The target is a DNA-binding MarR family transcriptional regulator from Actinomycetes: MPIEEWPTMTTEPTPRADTAPDDRAAPAPEDLLEPLALVVRGHHDDLTAVAARHGLSTSQARALIALTEPMPMSALAAHLVCDASNATGLIGRMEARGLVVRTPAPGDRRSKVASRTPEGTALAHTIRAEMRAVHGALEALTPEERTALLPLLERLGQLLYA

The starting design is a three-helix minibinder of 76 residues: SFEFDERTYLDLLFMIEIALMTVEKAKENGHKNKKEIKKLMKKFYKAIAKFVKTKTEKSFKKIKKIFRKIIRLARQ

This is the structural model for those sequences.
């Protein structure tokens, strides 16, 4: 008897808002943010910790690593994202430790080029060798895990830097 | 409006680190564009130096433009 009066459109059954696959099986984008942040932070913290063990600021370590070949002081200041006076002070302290030398630039005696000494080169290699926190974590992954991860990382990088 | 703050500084540090790894990898692998990538690296440093002096949005955008060129060339 009441069936004929059953509303045809007043029920809430249209709510098939989930025509997509069941999202409970896949992480939401925000579920990936904390793990990603931990990896990025781990890499950053690694350099800071290694530099400190060798009595260097992070900026000094970055400068030492960058000097794989001689650099004009202007390029080095840009690399450190600082002005020329700050770069001069930082490099002067490294020079006093025997890690770097400054020499006149070819064709412009007022311009200086920074380069590593043999002791500075050895220390840069040591710092690079000790910066293995992320590398060590990647080595602990199985080959299958690294194979799966590489294309995902490449895709994410493309999306961030298209 | 544009502001040179800690976030902008960290963005620059990451771009510099990535650009250096890109140049090193291009050199190691004998990349067909390695000469142009190295030339862009010089322009990249010049753009950063200008930004440190001027601290304007325009100079920061130029850094990002050169950075993207480096990345695109390295992917070819």

The site centres on the target's helices and loops from Arg62 to Asp83, with a second patch near its C-terminus around Tyr161. The binder's first two helices lie against the main patch, the first also reaching the target's Val40 and His43, while its third helix meets the C-terminal patch. All structures and outcomes here come from calculation, not from measured binding.

What happens if the binder's first helix takes the change Glu17Phe?

Prediction: The calculation strongly disfavors it. Glu17 rests against the target's His43 and hydrogen-bonds to it, whereas the variant has no reliable placement. A bulky ring with no polar group probably suits this spot poorly.

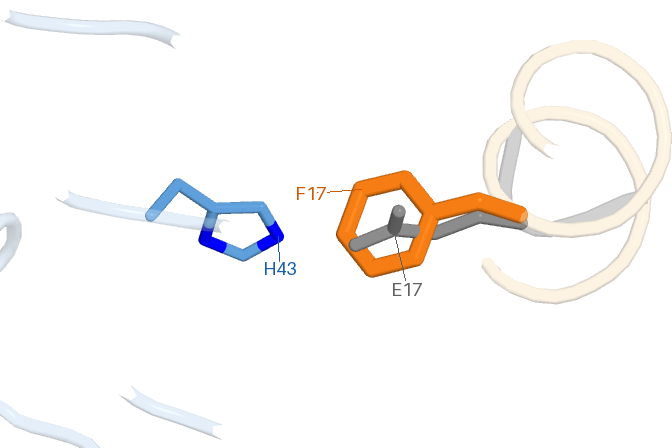
Glu17Phe is laid onto the earlier pose, with the old side chain gray, the new one orange and the target's His43 blue. The close-ups each come from a single predicted structure, whose polar contacts are dashed; the discussion ignores those that don't recur across predictions.

What about Tyr45Pro, in the binder's second helix?

Prediction: This too is strongly disfavored. Tyr45 covers the target's Met71, Ala75, Ala78 and His79 and hydrogen-bonds to His79. Proline removes both ring and hydroxyl and tends to break helices, any of which could explain why no convincing complex emerges.

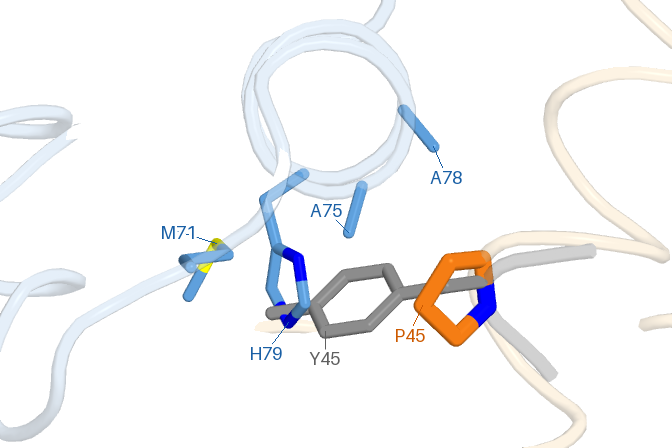
Tyr45Pro appears beside the target's Met71, Ala75, Ala78 and His79.

How do Glu17Thr, Tyr45Asp and Arg75Thr fare together?

Prediction: The set is heavily disfavored, and the starting design remains the running best. Besides altering positions 17 and 45, it removes an arginine that touches the target's Gln158 and hydrogen-bonds to the backbone of its Gly157. The placement becomes uncertain, and no single change can be blamed.

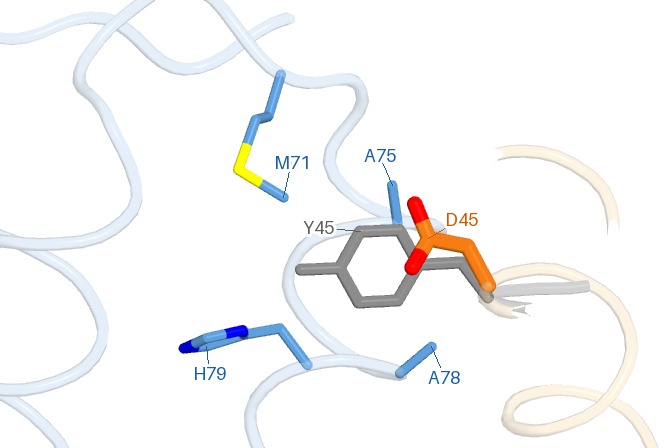
Tyr45Asp is overlaid on the earlier pose, near the target's Met71, Ala75, Ala78 and His79.

What does Glu17Asp do?

Prediction: It is favored by the calculation and becomes the running best. Position 17 trades the target's His43 for a salt bridge with Arg62, while the binder's Leu10 and Leu13 gain contact with the target's His44 and Arg62, respectively. The shorter acid may let this helix settle more closely.

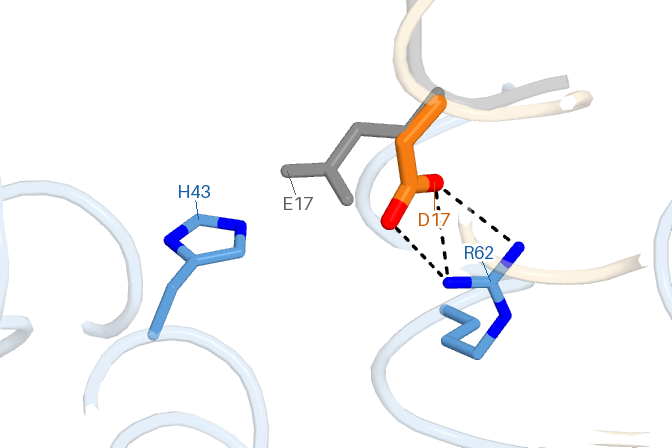
Glu17Asp is shown with the target's His43 and Arg62.

With Asp17 in place, what follows from Leu13Lys, Phe67Met and Arg72Glu?

Prediction: The calculation disfavors this step. Lys13 still touches the target's Arg62 and Met67 its Tyr161, but Glu72 loses a faint contact with the target's C-terminus. Elsewhere, gains include a salt bridge from the binder's Glu24 to the target's Arg128, while Leu10 and Val52 let go of the target's His44 and Asp83. Lysine beside arginine may bring repulsion, though that change is not tested alone.

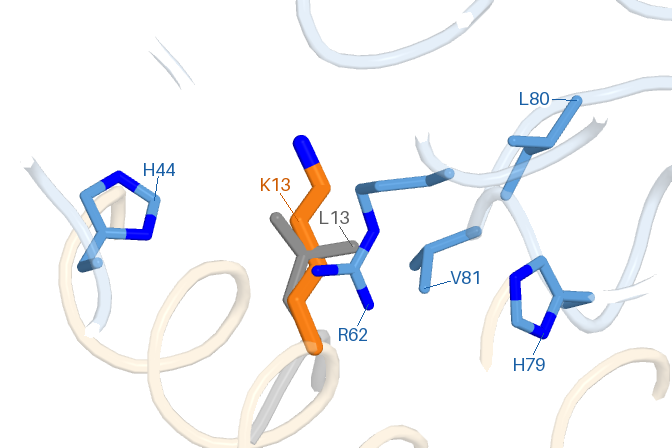
Leu13Lys sits among the target's His44, Arg62, His79, Leu80 and Val81.

And if the changes are Leu13Gln, Glu24Gln and Ile48Val?

Prediction: The combination is favored, and all three carry forward. Gln24 hydrogen-bonds to the target's Thr68, where glutamate had no stable partner. Gln13 only grazes the target's His44 and Arg62, and Val48 keeps the contact with its Ala78. The binder's Leu20 and Tyr45 pick up the target's Ala66 and Ala75, while Val52 loses Asp83. The new hydrogen bond plausibly helps, but the credit belongs to the set.

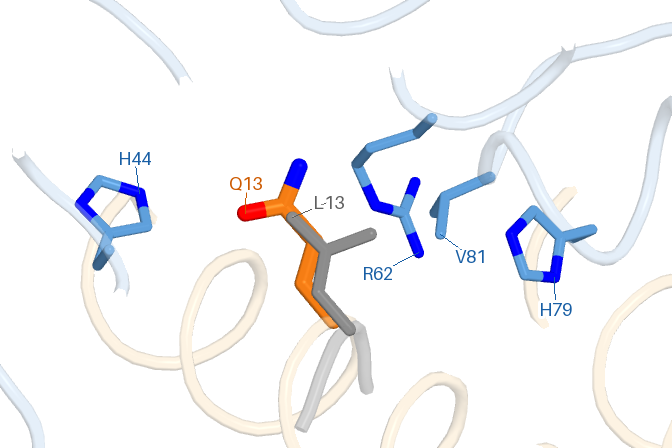
Leu13Gln is drawn with the target's His44, Arg62, His79 and Val81.

Where do Asp17Glu, Leu20Lys and Lys27Val lead?

Prediction: They are disfavored against the running best. Glu17 keeps the salt bridge to the target's Arg62, and Lys20 stays on its Ala66, adding a hydrogen bond to that backbone and contact with His79. However, Val27 gives up a salt bridge to the target's Glu69, and the binder's Ile71 leaves the target's Tyr161. These losses may outweigh the gains.

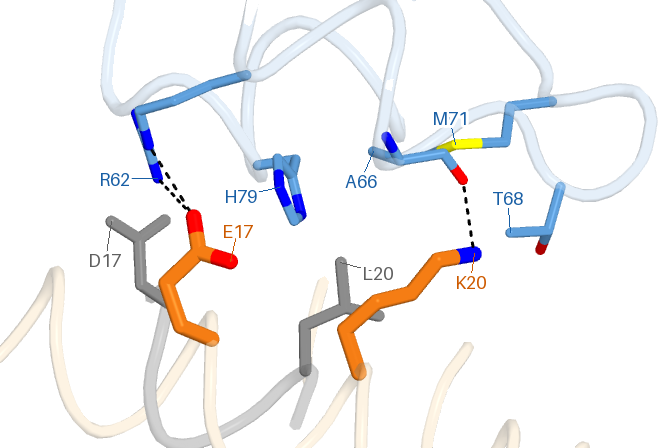
Leu20Lys and Asp17Glu appear with the target's Arg62, Ala66, Thr68, Met71 and His79.

How does the design respond to Tyr45Arg?

Prediction: It is disfavored by a wide margin. Tyrosine's seat on the target's Met71, Ala75, Ala78 and His79 gives way to an unreliable model. Arginine is large and can donate hydrogen bonds, but its charge and flexibility probably fit this largely nonpolar surface poorly.

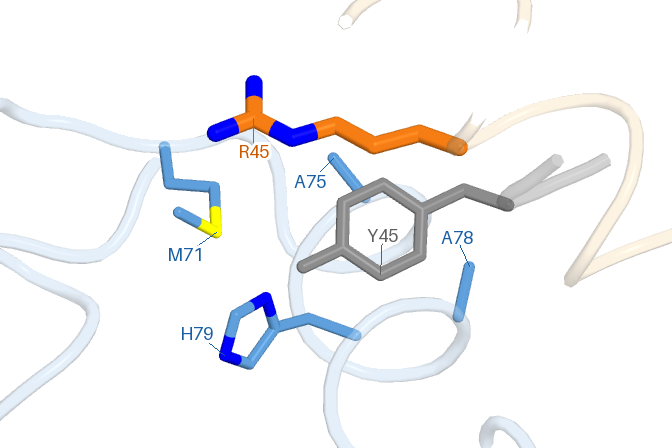
Tyr45Arg is shown against the target's Met71, Ala75, Ala78 and His79.

What comes of Tyr45Phe with Val52Ile and Phe67Leu?

Prediction: The calculation strongly disfavors the trio. In the running best, Tyr45 hydrogen-bonds to the target's His79, Val52 touches its Val81 and Cys82, and Phe67 meets its Tyr161. The variant cannot be placed with confidence. The missing tyrosine hydroxyl is a suspect, but either other change could contribute.

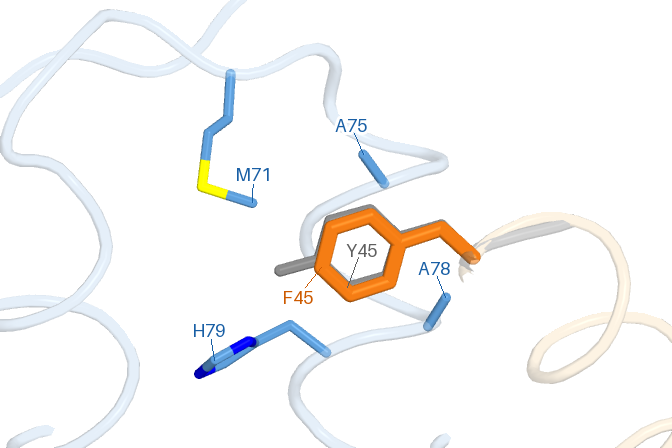
Tyr45Phe is laid onto the earlier pose beside the target's Met71, Ala75, Ala78 and His79.

What is the effect of Ile71Leu, in the binder's third helix?

Prediction: The result is about even, so isoleucine stays. Both side chains lie against the target's Tyr161, which seems to accept either hydrophobic shape.

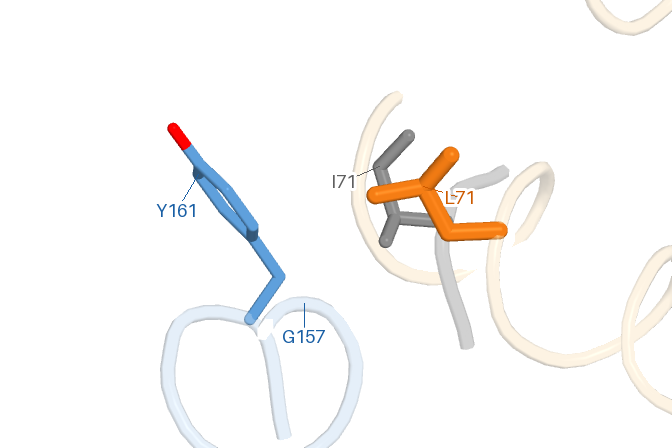
Ile71Leu appears near the target's Gly157 and Tyr161.

How about Gln24Arg, Val52Phe and Arg72Lys?

Prediction: This step is heavily disfavored. It replaces the binder's partners for the target's Thr68, Val81 and Cys82, along with an arginine that brushes the target's Ala162, and no dependable pose remains. Phenylalanine may crowd the target's loop, though the step does not separate that from the loss of Gln24.

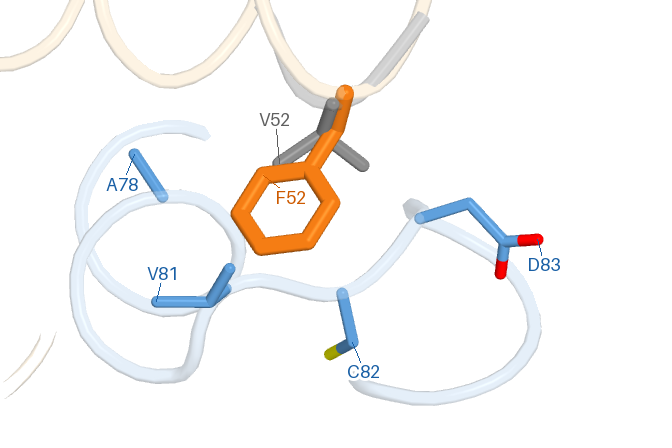
Val52Phe is overlaid on the earlier pose with the target's Ala78, Val81, Cys82 and Asp83.

What happens with Tyr9Lys, early in the binder's first helix?

Prediction: The calculation is essentially indifferent, and Tyr9 is retained. Lysine touches the target's Val81 as tyrosine does, perhaps using its hydrocarbon stem in place of the ring.

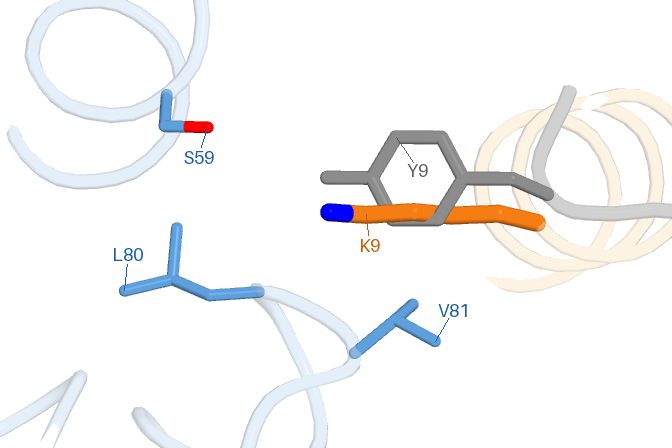
Tyr9Lys is drawn beside the target's Ser59, Leu80 and Val81.

What does Arg72Lys do alone?

Prediction: It is neither favored nor disfavored, and is not kept. Only a glancing contact between the third helix and the target's Ala162 disappears. This suggests that the earlier setback involving Arg72Lys owes more to Gln24Arg, Val52Phe or both.

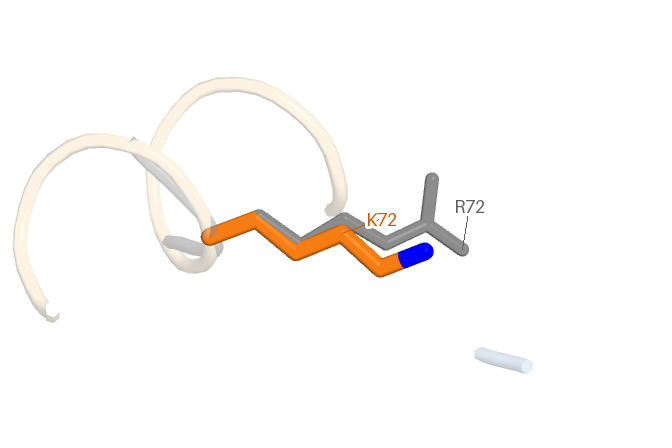
Arg72Lys is shown with the old binder laid onto the new pose and no target residue close enough to draw.

And Gln76Met, at the binder's C-terminus?

Prediction: The outcome is neutral, leaving the running best as it is. Neither side chain makes lasting contact with the target.

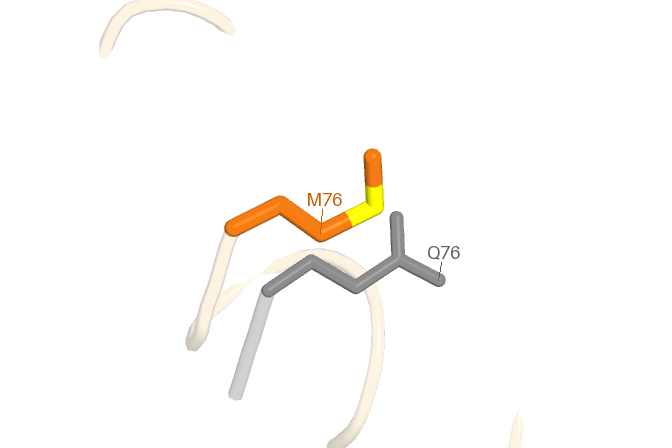
Gln76Met appears with no target residue near enough to draw.

What follows from Ile16Ala, in the binder's first helix?

Prediction: The calculation favors it, making it the running best. Alanine still touches the target's His79, and the binder's Asp17 now hydrogen-bonds to that histidine. The binder's Gln13 gains a backbone hydrogen bond to the target's Arg62 and contact with its Val81, although Phe14 leaves the target's Val40. The smaller side chain probably gives its neighbours room to approach.

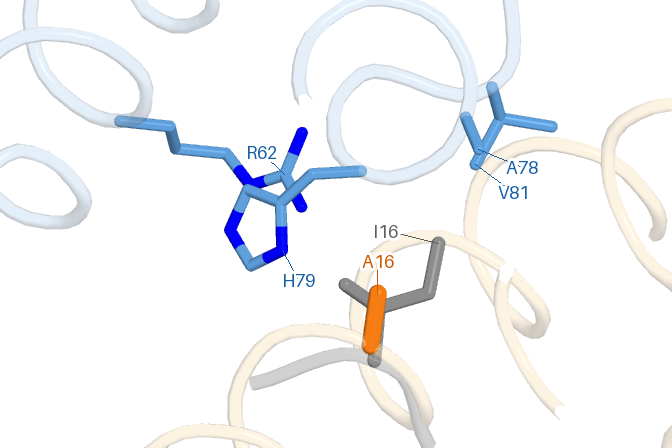
Ile16Ala sits among the target's Arg62, Ala78, His79 and Val81.

How does Met21Ala, in the same helix, compare?

Prediction: It comes out roughly level, and Met21 stays. Neither residue holds a steady contact with the target. The binder's Lys25 and Arg75 lose their links to the target's Glu154, and the contacts do not explain why this costs so little.

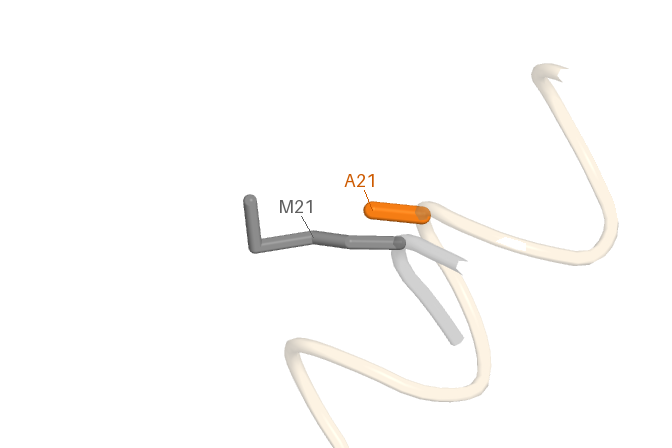
Met21Ala is shown with no target residue within drawing range.

The overall best design carries Leu13Gln, Ile16Ala, Glu17Asp, Glu24Gln and Ile48Val. The calculation strongly favors it over the start, and its interface is predicted with confidence.

Its sequence is: SFEFDERTYLDLQFMADIALMTVQKAKENGHKNKKEIKKLMKKFYKAVAKFVKTKTEKSFKKIKKIFRKIIRLARQ

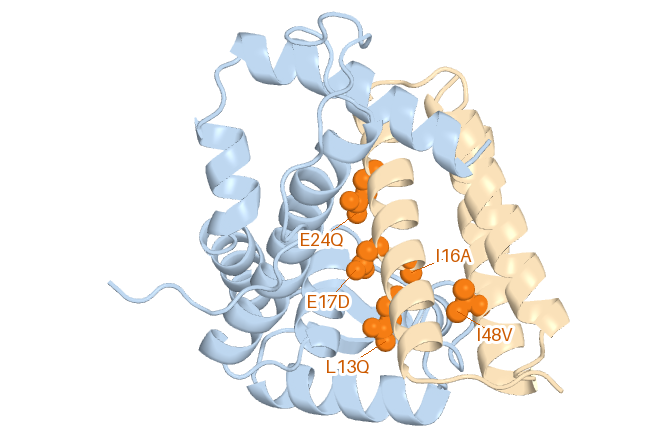
The final complex shows the target in pale blue and the binder in pale orange, with side chains that differ from the start as orange spheres.

What, then, does this target want from a binder? The predictions favor an interface built around the target's His79, with tyrosine at binder position 45 supplying a ring and a hydrogen bond, a small residue at 16, and a short acid at 17 that also pairs with the target's Arg62. Around these, the favored design places Leu20 on the target's Ala66, and Val48 and Val52 along its stretch from Ala78 to Asp83. Neutral glutamines at 13 and 24, and Lys27 opposite the target's Glu69, belong to the same pattern, although these surrounding positions are tested only in groups. The binder's Phe67 and Ile71 give the target's Tyr161 hydrophobic partners, with leucine serving about as well at 71.

The predictions argue against proline or arginine at binder position 45 and phenylalanine at 17, and less certainly against extra bulk at 52 or positive charge at 13 and 24. The single changes tried at 9, 21, 72 and 76 leave predicted binding about the same.